Client: A methionine on a loop borders the alanine-rich helices at this site on a MerR family transcriptional regulator from Deinococcus.

The target sequence is: MSAPIPLSIQEAAARLGVSPHTLRYYDREGLLDVPRASGGERRYSERELTLLRFLLHLRGTGMGMAGLRAYMALVREGEHTAPERRALLVAHEREVEARLLELQADLGAIRAKIARYDAHLGCDGAPARPVLDGPVLAAQRAAPPEVNA

The starting nanobody is: DVQLVESGGGLVQPGGSLRLSCAASGRPVIVLAMGWFRQAPGKAREFVVAIDVFGKTVDAVSLEGRFTISRDNAKNTVYLQINSLRPEDTAVYYCASGHNVVIDVETFVSGLQYWGQGTLVTVSS

Computed backbone of the complex, before any changes:
């Protein structure tokens, strides 16, 4: 069962799926003021875990430290900065969408190269391995089979 | 409320370099998109360079990359480095900011709310 809140840095890192080094780095960089117990150890409440989960999404989608610092500084400033926070996230969304399109094109080039090797090696026809489809192809595959039962 | 104070202007020779400072107060520079503008005597104020909260920069193409913006978060200060100075760079240089956090030049300029007093740069011919 999960440890009770507030969590130690080890428990928080495990809950968030990161190393304790990542959480120490975020604290050292001033992204989040994590309260400390009387012995000096960090204590992570639900508030810290919720904020950290979101920061990890932003980081995992490629936001640099400048953007993370800006976002958290706006959060600390107060509720009136919501329009600025929204604009920051919209700009990040556009960057992520652009990278997704570029990655999809790169994956297409990789798949074309694999198909050339399959033809050379005599593995013609449908791919022998599972592949991920884009949202358009996923929608075609998601047609409900139970409707015809 | 944001206050911006420029400094570092003065008399320089052609071909020289100069660094201007813009000290901000009221908000941390890490949440400000900030830019530099200049106004030569008898001319309209023109955009020089800006930096957004992500650290992305945009400069005026006509200035041929001679103007560089940077940010020092610890000093809450933005700098303008001017290289290869020419007599036509003589102007009052202004630091400016607003509520936009990213730089699309047209949107950034239209959203400016805070201006410094300006600092004079004179390039002797």

How do they fit together?

Consultant: Every structure and binding effect here is computed and would need testing by experiment. Numbering runs sequentially along each chain, with no antibody scheme.

In the binder's CDR1, R27 forms salt bridges with target E77 and E84, while I30 and V31 lie against a helix. In CDR2, V53 covers target A70, F54 reaches that methionine, M63, and K56 pairs with target E95. In CDR3, V101 and V102 meet another helical stretch.

Client: Rate F54L with V101P in the binder as positive, negative or null for affinity.

Consultant: Null, by prediction, so the start remains the running best. The smaller leucine keeps target M63 and L88 but loses G67 and A91. Proline keeps target E84 and A87 but gives up L88, which binder V53 now touches, perhaps in compensation.

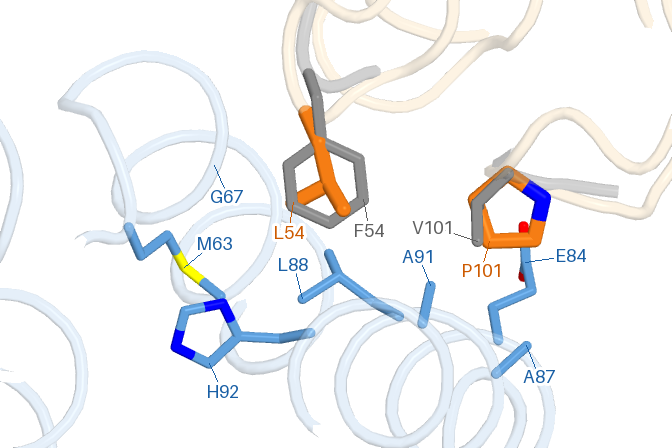
F54L and V101P near target M63, G67, L88 and A91, with old side chains gray, new ones orange and target residues blue. Each close-up shows one of several predicted models, with close polar atoms joined by dashes; the description keeps to bonds found in a majority of the models.

Client: Does R27Y with F54L leave affinity intact?

Consultant: No, predicted affinity drops sharply, and the binder has no reliable placement. Tyrosine lacks arginine's charge for target E77 and E84, and leucine offers less surface than phenylalanine. Either change could be responsible.

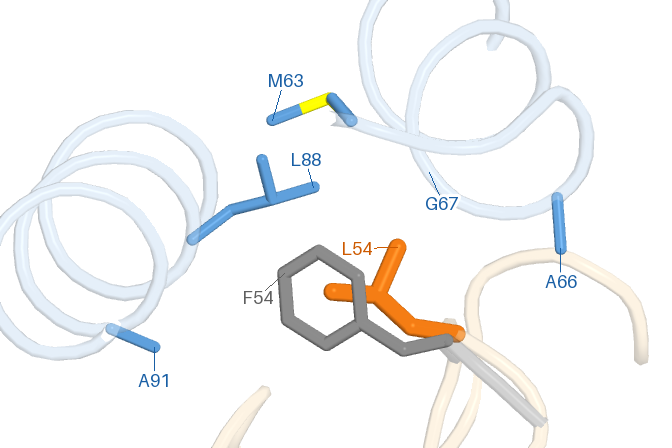
F54L overlaid on the earlier pose, near target M63, G67, L88 and A91.

Client: What happens to binding with V53I and V101K?

Consultant: Modelled binding decreases greatly, with no dependable pose. Isoleucine may crowd target A70, while lysine brings a charge to where valine met target A87 and L88, albeit near E84. Their effects can't be separated.

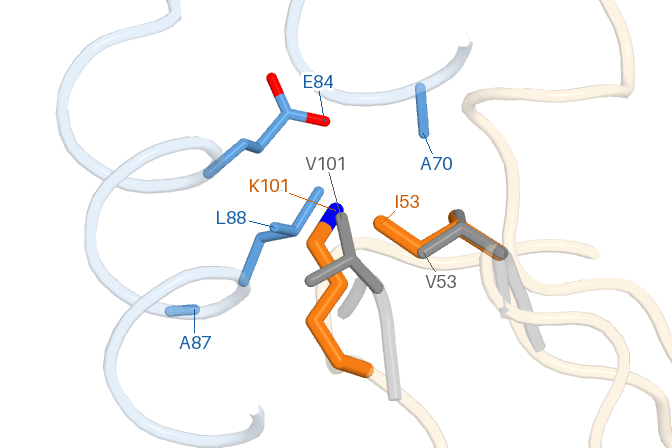
V53I and V101K overlaid on the earlier pose, near target A70, E84, A87 and L88.

Client: What does I30L do to the strength of the complex?

Consultant: Nothing notable is predicted, and it isn't kept. Isoleucine rests on target R69 and A73, whereas leucine shifts to A70, and binder V31 loses A73. An equally large hydrophobic side chain seems to serve despite the rearrangement.

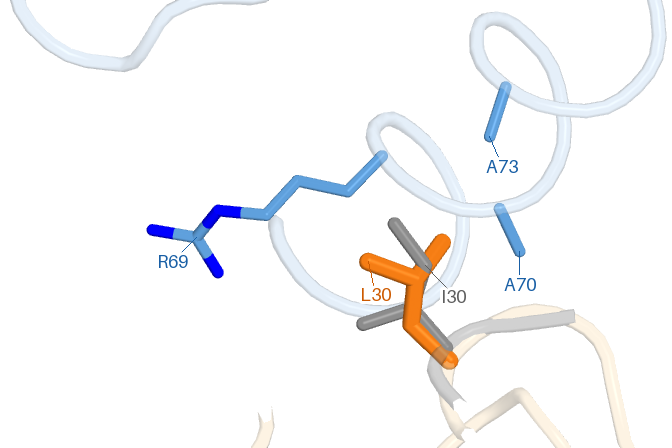
I30L near target R69, A70 and A73.

Client: Suppose V53S were introduced. What would happen?

Consultant: Binding would be expected to weaken severely, and the pose becomes uncertain. Valine covers the methyl group of target A70. Small, polar serine probably leaves that nonpolar spot poorly filled.

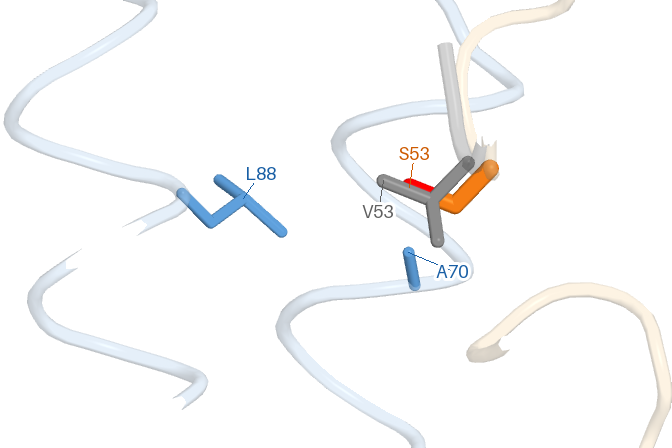
V53S overlaid on the earlier pose, near target A70 and L88.

Client: How would you rate R27I with V102L?

Consultant: Strongly negative in the prediction, with no settled arrangement. Isoleucine cannot form the salt bridges to target E77 and E84, and leucine adds bulk where valine touched target A91. The blame could lie with either.

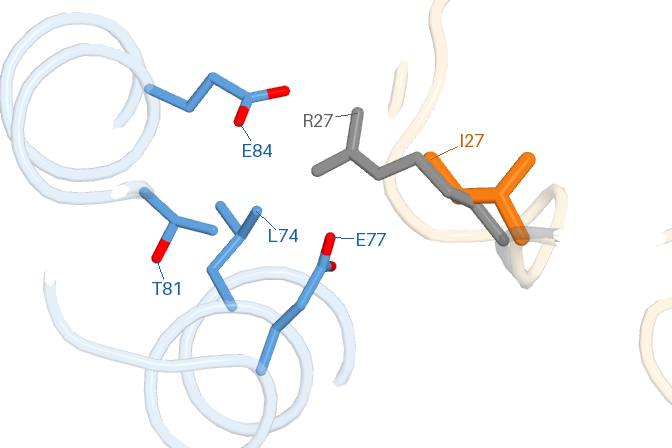
R27I overlaid on the earlier pose, near target L74, E77, T81 and E84.

Client: Does affinity survive R27K?

Consultant: No, computed affinity falls steeply, and no trustworthy pose emerges. Lysine keeps the positive charge, so charge alone seems insufficient. Arginine's longer reach and broad guanidinium group probably let it engage target E77 and E84 together.

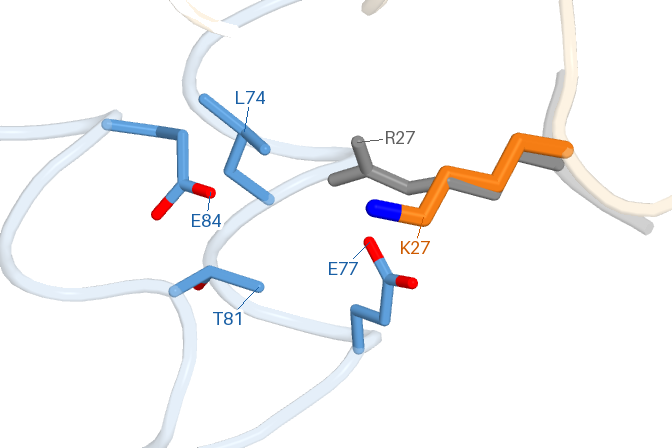
R27K near target L74, E77, T81 and E84.

Client: And what happens to binding with F54L alone?

Consultant: Predicted binding decreases heavily, leaving the placement in doubt. The flat ring spans target M63, G67, L88 and A91, which leucine probably cannot match. The same change was tolerated alongside V101P, so its cost appears to depend on the rest of the interface.

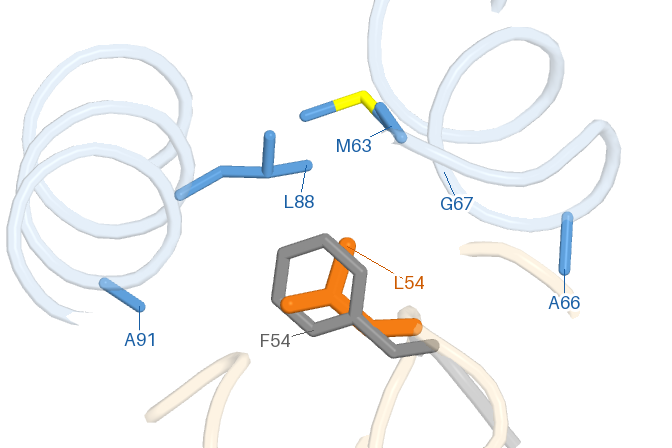
F54L near target M63, A66, G67, L88 and A91.

Client: What do R27K and V102L together do to the complex?

Consultant: They weaken it greatly in the model, and no clear pose remains. R27K already does that alone, so this says little about leucine replacing valine against target A91, except that it brings no rescue.

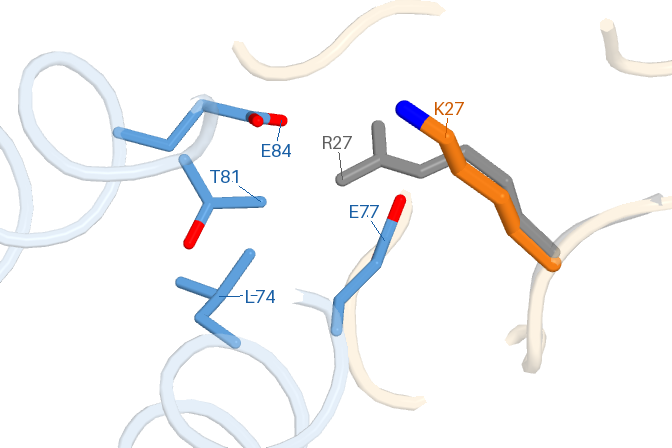
R27K overlaid on the earlier pose, near target L74, E77, T81 and E84.

Client: Suppose R27K came with I30V?

Consultant: Binding would probably be far weaker, again without a reliable pose. Valine shortens the side chain lying on target R69 and A73, but losing arginine's hold on the glutamates could explain the result by itself.

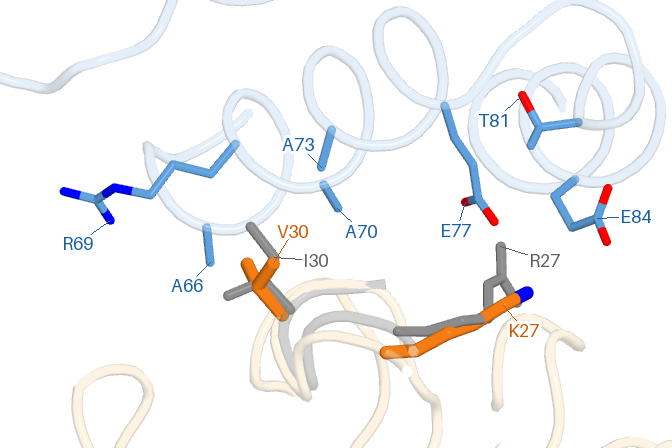
R27K and I30V near target R69, A73, E77 and E84.

Client: Is V109T positive, negative or null?

Consultant: Positive, by prediction, and this variant becomes the running best. Neither valine nor threonine at this CDR3 position steadily touches the target, so contacts don't explain the gain. A hydroxyl in place of a methyl might suit the loop's own surroundings.

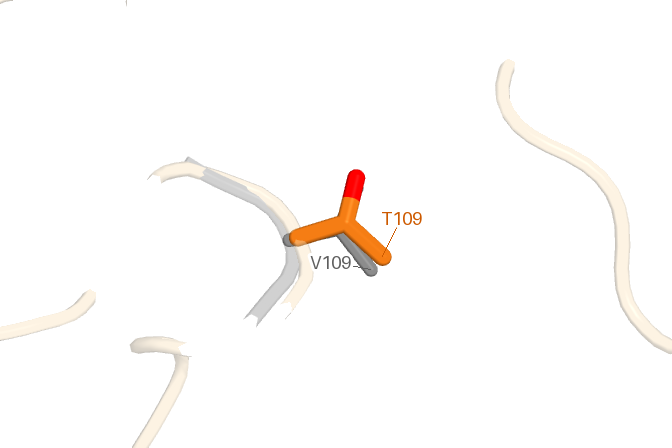
V109T, with no target residue close enough to draw.

Client: On that design, do V31N and F54L leave affinity intact?

Consultant: No, expected affinity drops a long way, and the pose is unresolved. Asparagine puts a polar amide where valine met target A73 and L74. F54L can be damaging alone, though, so asparagine's share is unclear.

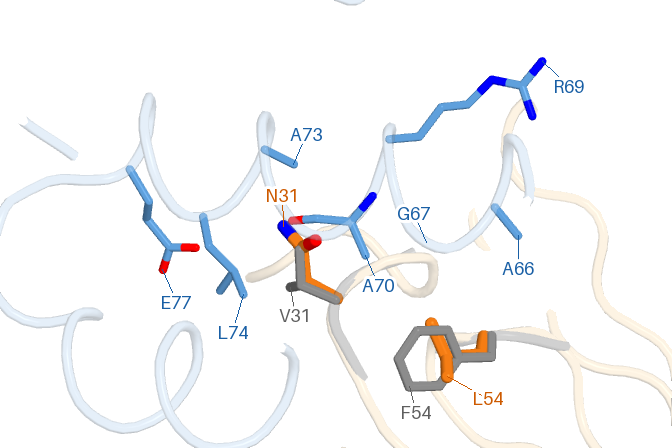
V31N and F54L overlaid on the earlier pose, near target G67, A70, A73 and L74.

Client: What happens to binding with I30V and F54L?

Consultant: It decreases greatly in the prediction. Valine keeps target R69 but loses A73, and leucine keeps M63 and L88 but loses G67 and A91. Trimming both side chains seems to leave the target's smallest residues uncovered.

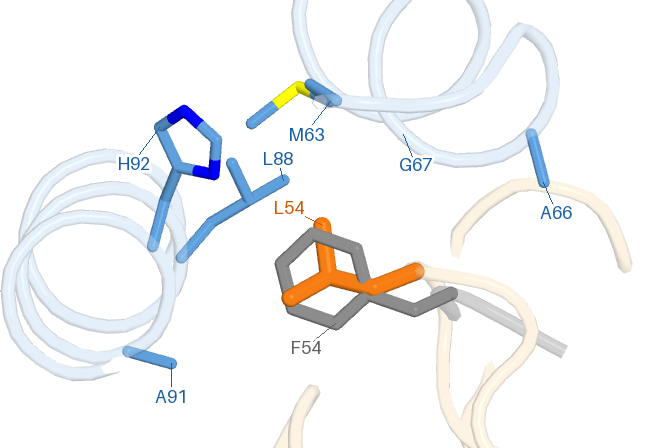
F54L near target M63, G67, L88 and A91.

Client: What does L112V do to the complex?

Consultant: It strengthens the modelled complex and joins V109T in the running best. This CDR3 position has no steady target contact before or after, but the interface shifts. Binder N100 gains a hydrogen bond to the backbone of target E84, and binder V101 moves from E84 and L88 to A91. Binder K56 loses its salt bridge with target E95. The smaller side chain may let CDR3 settle differently.

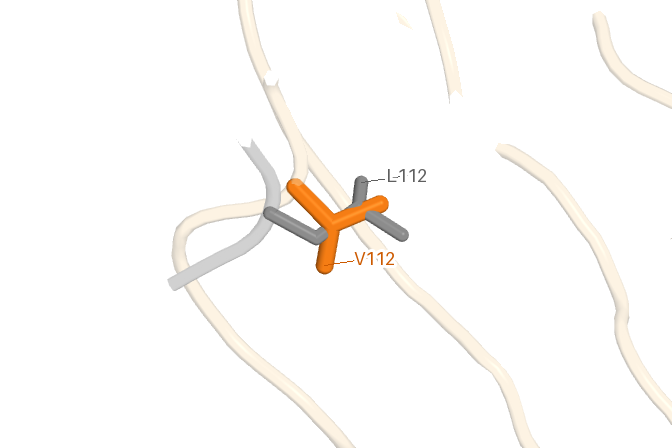
L112V, with no target residue close enough to draw.

Client: Suppose V31T were added?

Consultant: Predicted binding would weaken drastically, with no dependable placement. Threonine has nearly valine's shape, which points to polarity: its hydroxyl would probably be poorly satisfied against target A73 and L74.

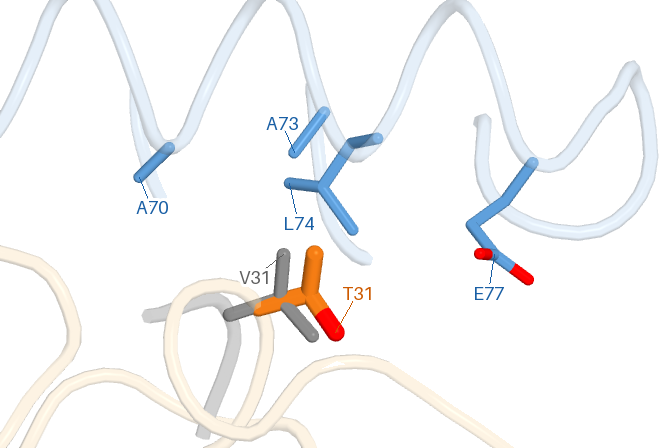
V31T near target A70, A73, L74 and E77.

Client: Rate G55E with V102I.

Consultant: Positive in the prediction, so both are carried forward. Glycine at this CDR2 position made no steady contact, whereas glutamate leans on target A66, presumably through its carbon stem. Position 102 has no steady target contact in the running best, and isoleucine adds none. The A66 contact may help, but neither change is assessed alone.

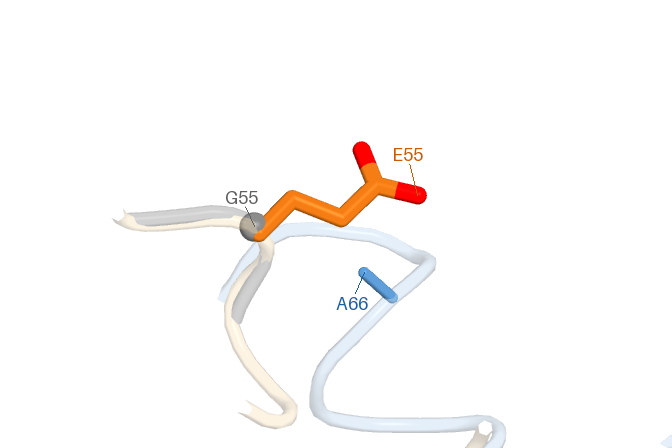
G55E beside target A66.

Client: Which design is best overall?

Consultant: The one carrying G55E, V102I, V109T and L112V. It is predicted to bind far better than the start, and its interface is modelled with confidence.

Its sequence is: DVQLVESGGGLVQPGGSLRLSCAASGRPVIVLAMGWFRQAPGKAREFVVAIDVFEKTVDAVSLEGRFTISRDNAKNTVYLQINSLRPEDTAVYYCASGHNVIIDVETFTSGVQYWGQGTLVTVSS

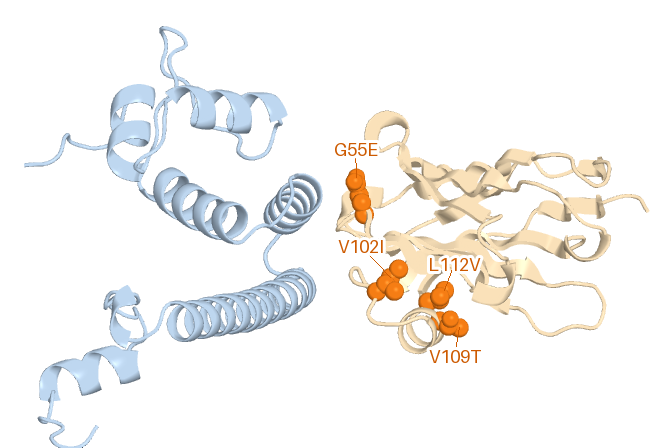
The whole final complex, target pale blue and binder pale orange, with side chains that differ from the start as orange spheres.

Client: So what does this target want from a binder?

Consultant: The predictions favor a close hydrophobic fit with arginine at binder position 27, bridging target E77 and E84. They favor phenylalanine at 54 across M63, G67, L88 and A91, valine at 31 on A73 and L74, and valine at 53 on A70 and L88. Position 30 accepts isoleucine or leucine.

The best design also has binder E55 on target A66, N100 hydrogen bonded to the E84 backbone, and V101 on A91. Away from the interface, threonine at 109 and valine at 112 are favored, possibly for shaping CDR3.

The predictions argue against replacing R27, even with lysine, against polar side chains at 31 or 53, and, in most combinations, against shrinking F54 to leucine.